# Editing a nanobody against a MIP18 family-like domain

A site built from helices and strands poses a mixed chemical problem. A binder must cover nonpolar side chains while finding partners for the polar side chains and backbone groups it shields from water. Here the binder is a nanobody (VHH), and the target is a MIP18 family-like domain-containing protein from unclassified Euryarchaeota.

Target sequence: MSRKKVSVQRRLASLIQKWEDPHGVPLTDMIQKLDIDDDARVHIGIQPSRPHCACCLFDLESLQNRIRETKGVLSVQITVFGVPDAERWTRALSN

Starting nanobody: QVQLQESGGGLVQPGGSLRLSCAASGFTFSDFAMNWVRQAPGEGREWVSSISGDGGSTYYADSVKGRFTIARDNVKNTLYLLMDSLKSDDTAVYYCARNIFTGSPDFPFATSWGQGTQVTVSS

The predicted pose of the binder on its target:
Amino acid sequence: MSRKKVSVQRRLASLIQKWEDPHGVPLTDMIQKLDIDDDARVHIGIQPSRPHCACCLFDLESLQNRIRETKGVLSVQITVFGVPDAERWTRALSN
Amino acid sequence: QVQLQESGGGLVQPGGSLRLSCAASGFTFSDFAMNWVRQAPGEGREWVSSISGDGGSTYYADSVKGRFTIARDNVKNTLYLLMDSLKSDDTAVYYCARNIFTGSPDFPFATSWGQGTQVTVSS
């Protein structure tokens, strides 16, 4: 693994370990997938704590922006799992 | 939700053996590397061992190499720590921890934790 990738992983781990959704659920308990490739493209799969929750979607948008702003990250994509209309949530988060 | 539950701790004499278990649910167990981390009274947490998602790669802290064995059963979604030749310095609460990253990360980034199981080694 490149040293750039390890540095990005360290920064992301620090960010993610402190993040909670609007209902107080730690983000670490919601992660179903988290990959970083050698170009620092970040792919994260999240099962939201509640279905049909607009505040949860806004929180994921905020998370995506914060990850995108993290030093060394080339891009970020959040994929939503395990809720009704997960594909629509994922499209809303795609830029 | 990620859930981890440790068990198998207890009181053991120096030189003794113990097997810890960690039951995992709420995620695809085989996709994640897993860790054992321990904490002695009044101390910070100390990384003990890690195992890759498929079980093909294992890693140990120098303090436990040759005495501890990490293993996993991806059918039963269970992580194990087999501890042999136990010493008083091994006394701690032992935590099962999941890595945050899928795949085979070079470093253990443990972020989801169980509640711990106490191991006490005394004569």

All structures and binding outcomes here are computed, not measured. Numbering runs sequentially along each chain and follows no antibody scheme.

The starting nanobody works mainly through its third binding loop, CDR3. Its Ile100, Phe101 and Phe109 lie against the target's helix and strand residues, while its Arg98 and Thr102 hydrogen-bond to the target's backbone. Each variant makes one edit to the baseline, the best nanobody so far.

## Phe27→Val

The binder with Phe27→Val is predicted to match the baseline. In CDR1, Phe27 only grazes target Gln32. Valine brushes target Ile31 and Gln32, while binder Phe32 loses its contact with Gln32. The ring at 27 seems to contribute little, but removing it brings no gain, so Phe27 stays.

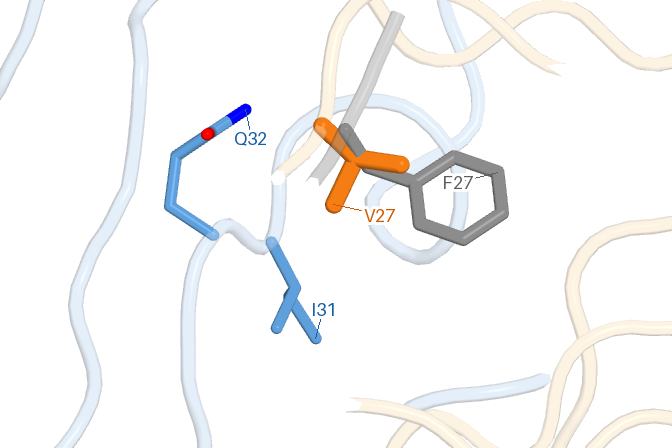
Phe27→Val near target Ile31 and Gln32, with the old side chain gray, the new one orange and target residues blue. Here and below, any dashes link polar atoms that lie close in one sampled model; the text follows the consensus of the predictions, so the two can differ.

## Arg98→Tyr

Carrying Arg98→Tyr, the nanobody is expected to bind more weakly than the baseline. Arg98, at the base of CDR3, hydrogen-bonds to the backbone of target Ile31. The variant cannot be placed reliably, so its contacts are unknown. A rigid phenol probably cannot reproduce arginine's flexible reach and charged donor group.

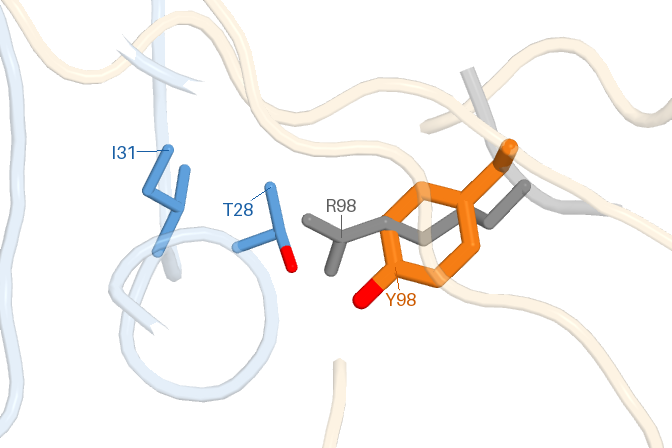
Arg98→Tyr laid onto the earlier pose, beside target Thr28 and Ile31.

## Arg98→Ile

Against the target, the Arg98→Ile variant is predicted to perform worse than the baseline. Again no dependable pose emerges, and isoleucine's side chain has no donor for the backbone of target Ile31. Both replacements suggest that arginine's polar contact matters, and Arg98 stays.

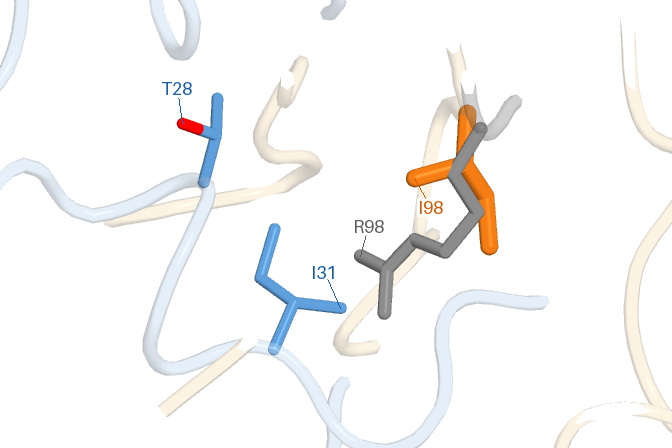
Arg98→Ile overlaid on the earlier pose, with target Thr28 and Ile31.

## Ile100→Leu

Ile100→Leu improves predicted binding to the target. Both CDR3 side chains rest against target Ala13, Ile16 and Leu34, a nonpolar patch spanning helix and strand. Since the partners are unchanged, the gain may come from shape: leucine branches farther from the backbone and may settle more comfortably. Leu100 joins the baseline.

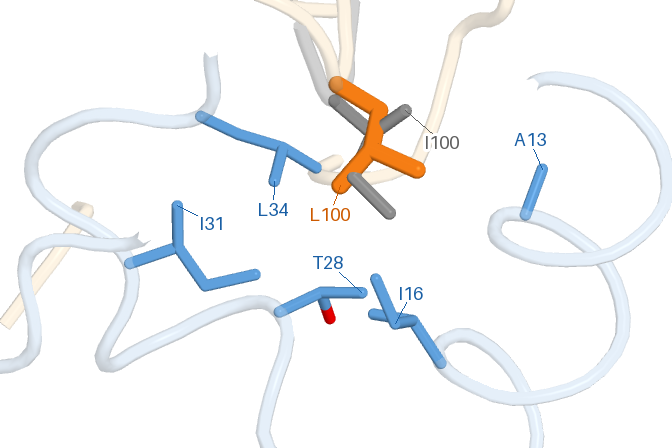
Ile100→Leu among target Ala13, Ile16, Thr28, Ile31 and Leu34.

## Ala33→Gly

The binder with Ala33→Gly is predicted to outbind the baseline. Neither residue at this CDR1 position keeps a contact with the target, so contacts do not explain the gain. Removing the methyl group might give neighbouring loops room to adjust. Gly33 is carried forward.

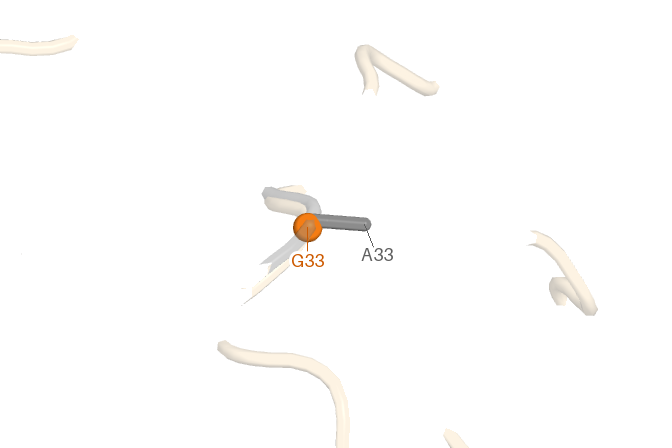
Ala33→Gly, with no target residue close enough to draw.

## Phe109→Ile

Carrying Phe109→Ile, the nanobody is modelled as a weaker binder than the baseline. In CDR3, Phe109 covers target Gln9, Arg10 and Ala13 along a helix, whereas isoleucine meets target Thr28. Binder Phe107 picks up target Ala13, but binder Thr111 and Ser112 lose their contacts with target Thr28. The broad ring apparently both covers the helix and keeps the loop arranged. Phe109 stays.

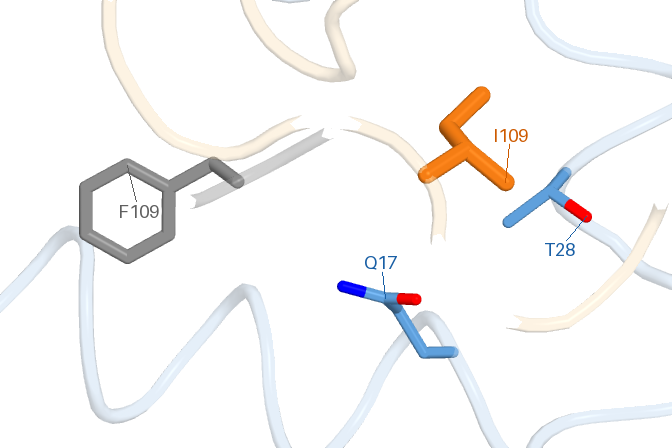
Phe109→Ile near target Gln17 and Thr28, with the old binder laid onto the new pose.

## Pro105→Val

Against the target, the Pro105→Val variant is computed to perform on par with the baseline. Neither residue at this CDR3 position engages the target consistently. Releasing proline's backbone constraint brings no evident benefit, and the edit is not adopted.

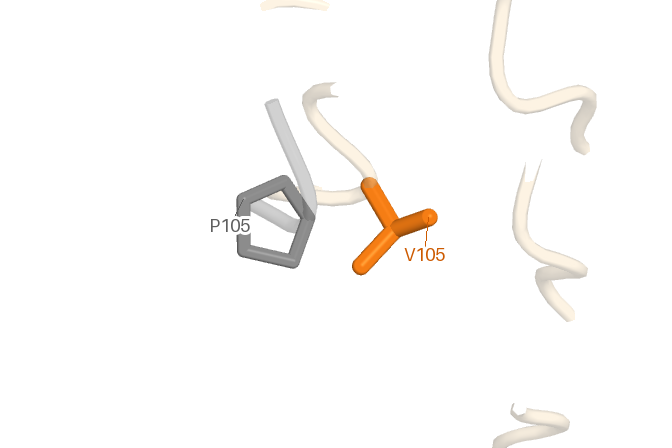
Pro105→Val, with no target residue within drawing range.

## Pro108→Asn

Pro108→Asn strengthens modelled binding to the target. This CDR3 position has no lasting target contact before or after, leaving the cause unclear. Asparagine allows backbone angles that proline forbids, which could help seat neighbouring binder Phe109. Asn108 enters the baseline.

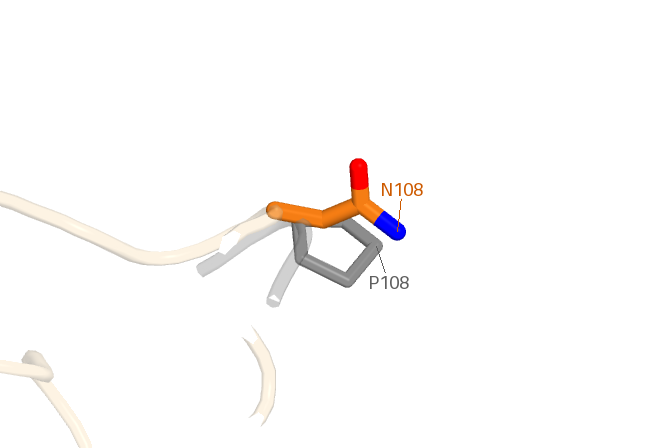
Pro108→Asn, with no target residue near enough to show.

## Pro105→Val alongside Asn108

The binder with Pro105→Val is now predicted to outbind the baseline. Position 105 still makes no steady target contact. The only difference from the earlier attempt is binder Asn108, so the two positions probably interact through the shape of CDR3. An edit that is neutral in one background can matter in another. Val105 is kept.

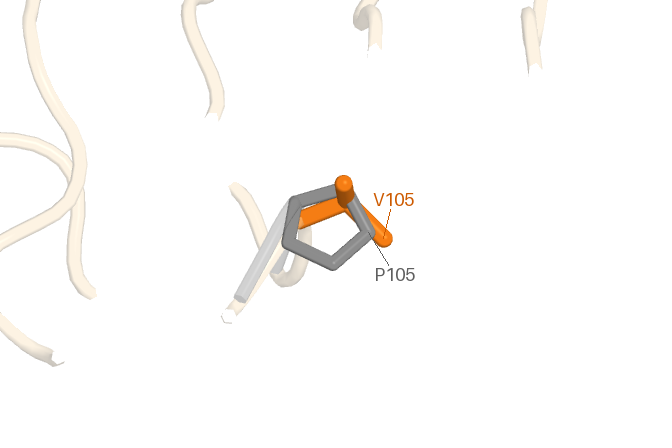
Pro105→Val, with no target residue close enough to appear.

## Gly103→Asp

Carrying Gly103→Asp, the nanobody is expected to bind about as well as the baseline. Neither residue holds a target contact. This part of CDR3 seems to tolerate a charge, perhaps because it can remain in water. Gly103 stays.

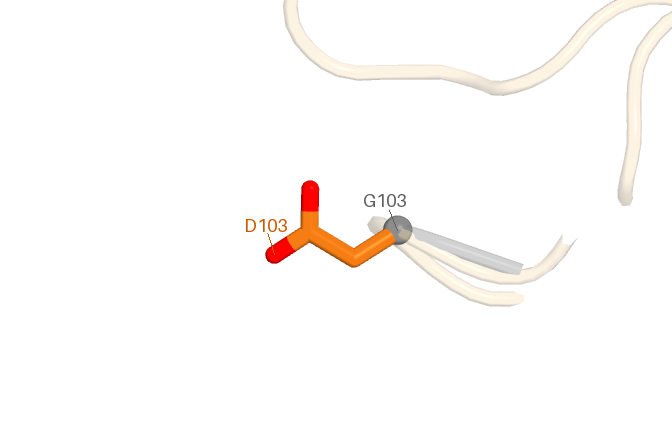
Gly103→Asp, with no target residue near enough to draw.

## Leu100→Phe

Against the target, the Leu100→Phe variant is predicted to fare worse than the baseline. The ring keeps leucine's contacts with target Ala13, Ile16 and Leu34 and also reaches Gln17, Thr28 and Ile31. New hydrogen bonds link binder Arg98 to the backbone of target Thr28, and the backbone of binder Asn108 to target Gln17.

More contacts need not mean a better fit. The ring may crowd the patch or shield polar groups from water. Leu100 stays.

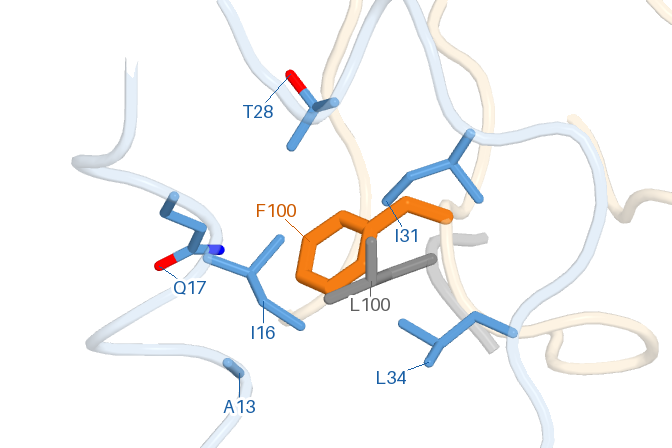
Leu100→Phe among target Ala13, Ile16, Gln17, Thr28, Ile31 and Leu34.

## Leu100→Asp

Leu100→Asp severely impairs predicted binding. Where leucine sits against target Ala13, Ile16 and Leu34, the aspartate variant yields no trustworthy pose. Burying a carboxylate on this patch would probably strip away its water without supplying a compensating partner. The baseline is unchanged.

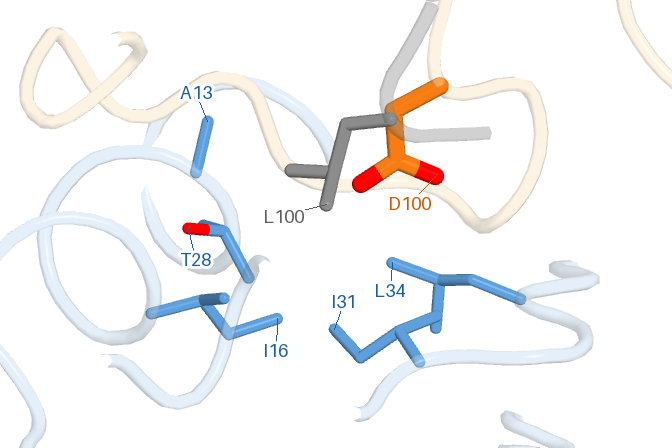
Leu100→Asp laid onto the earlier pose, among target Ala13, Ile16, Thr28, Ile31 and Leu34.

## Phe101→Tyr

The binder with Phe101→Tyr matches the baseline in predicted binding. In the baseline, this CDR3 ring touches Gln9 and Leu12 of the target's helix and Leu34 and Ile36 of its strand. Tyrosine loses Leu12, keeps the others and hydrogen-bonds to the backbone of Gln9. The trade appears even, and Phe101 stays.

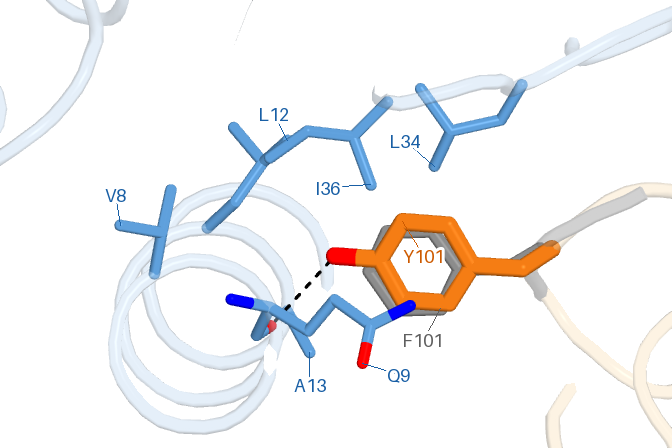
Phe101→Tyr among target Val8, Gln9, Leu12, Ala13, Leu34 and Ile36.

## Phe101→Met

Carrying Phe101→Met, the nanobody is expected to be a weaker binder than the baseline. Methionine retains target Gln9, Leu34 and Ile36 but loses Leu12. Tyrosine loses that contact too without a penalty, so the difference probably lies in methionine offering neither a flat, rigid ring nor a compensating hydrogen bond. The edit is dropped.

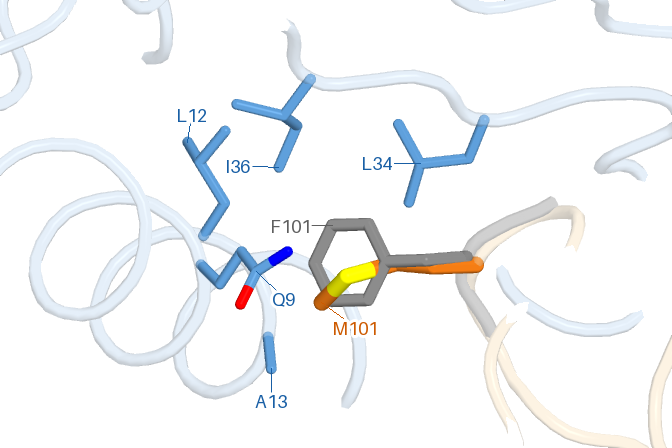
Phe101→Met beside target Gln9, Leu12, Ala13, Leu34 and Ile36.

## Phe101→Gln

Against the target, the Phe101→Gln variant is computed to perform far worse than the baseline. Its placement is too uncertain to assign contacts. Glutamine gives up both the ring and its nonpolar character, which likely suits target Leu12, Leu34 and Ile36 poorly. Phe101 remains.

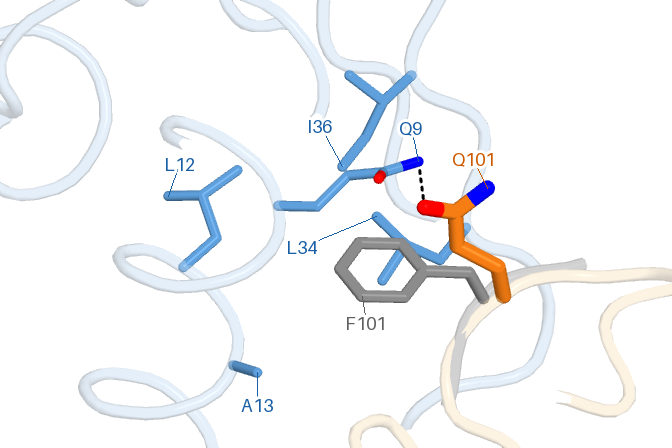
Phe101→Gln overlaid on the earlier pose, with target Gln9, Leu12, Ala13, Leu34 and Ile36.

## Ala110→Leu

Ala110→Leu improves modelled binding to the target. In the baseline's CDR3, Ala110 only skims target Gln17. Leu110 hydrogen-bonds to it through the binder's backbone, while binder Leu100 loses contact with target Ile16. Alanine makes the same bond in the starting design, so leucine may act indirectly by steadying the loop. Leu110 is kept.

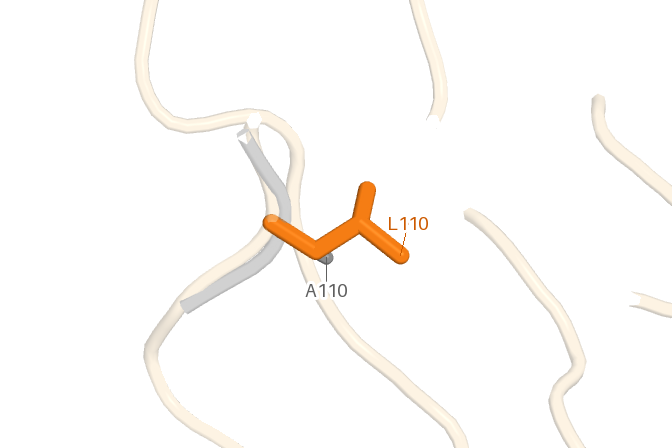
Ala110→Leu, with no target residue close enough to be drawn.

## The resulting nanobody

The best design carries Ala33→Gly + Ile100→Leu + Pro105→Val + Pro108→Asn + Ala110→Leu. It is predicted to bind far better than the start, with a confidently modelled interface.

Final sequence: QVQLQESGGGLVQPGGSLRLSCAASGFTFSDFGMNWVRQAPGEGREWVSSISGDGGSTYYADSVKGRFTIARDNVKNTLYLLMDSLKSDDTAVYYCARNLFTGSVDFNFLTSWGQGTQVTVSS

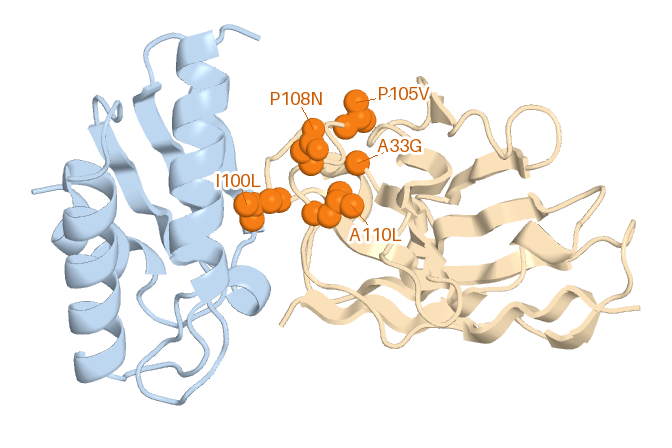
The final complex, with the target pale blue, the binder pale orange and side chains that differ from the start as orange spheres.

## What this target wants from a binder

The predictions favor a well-fitted nonpolar centre in the binder's CDR3. That means leucine at 100 against target Ala13 and Leu34, phenylalanine or tyrosine at 101 against target Gln9, Leu34 and Ile36, and phenylalanine at 109 along the target's helix.

Around this centre they favor hydrogen bonds, notably from binder Arg98 to the backbone of target Ile31. Binder Val2, Gly26, Thr102 and Thr111 also bond to target Asp29, Gln32, Leu34 and Gln17, respectively, though no edit tests them. The predictions further favor binder Gly33, Asn108, Val105 alongside Asn108, and Leu110, probably for their effects on loop shape.

They disfavor tyrosine or isoleucine at binder position 98, phenylalanine at 100, and loss of the ring at 101 or 109. The largest predicted penalties come from putting charged or polar side chains into the nonpolar centre, as with aspartate at 100 and glutamine at 101.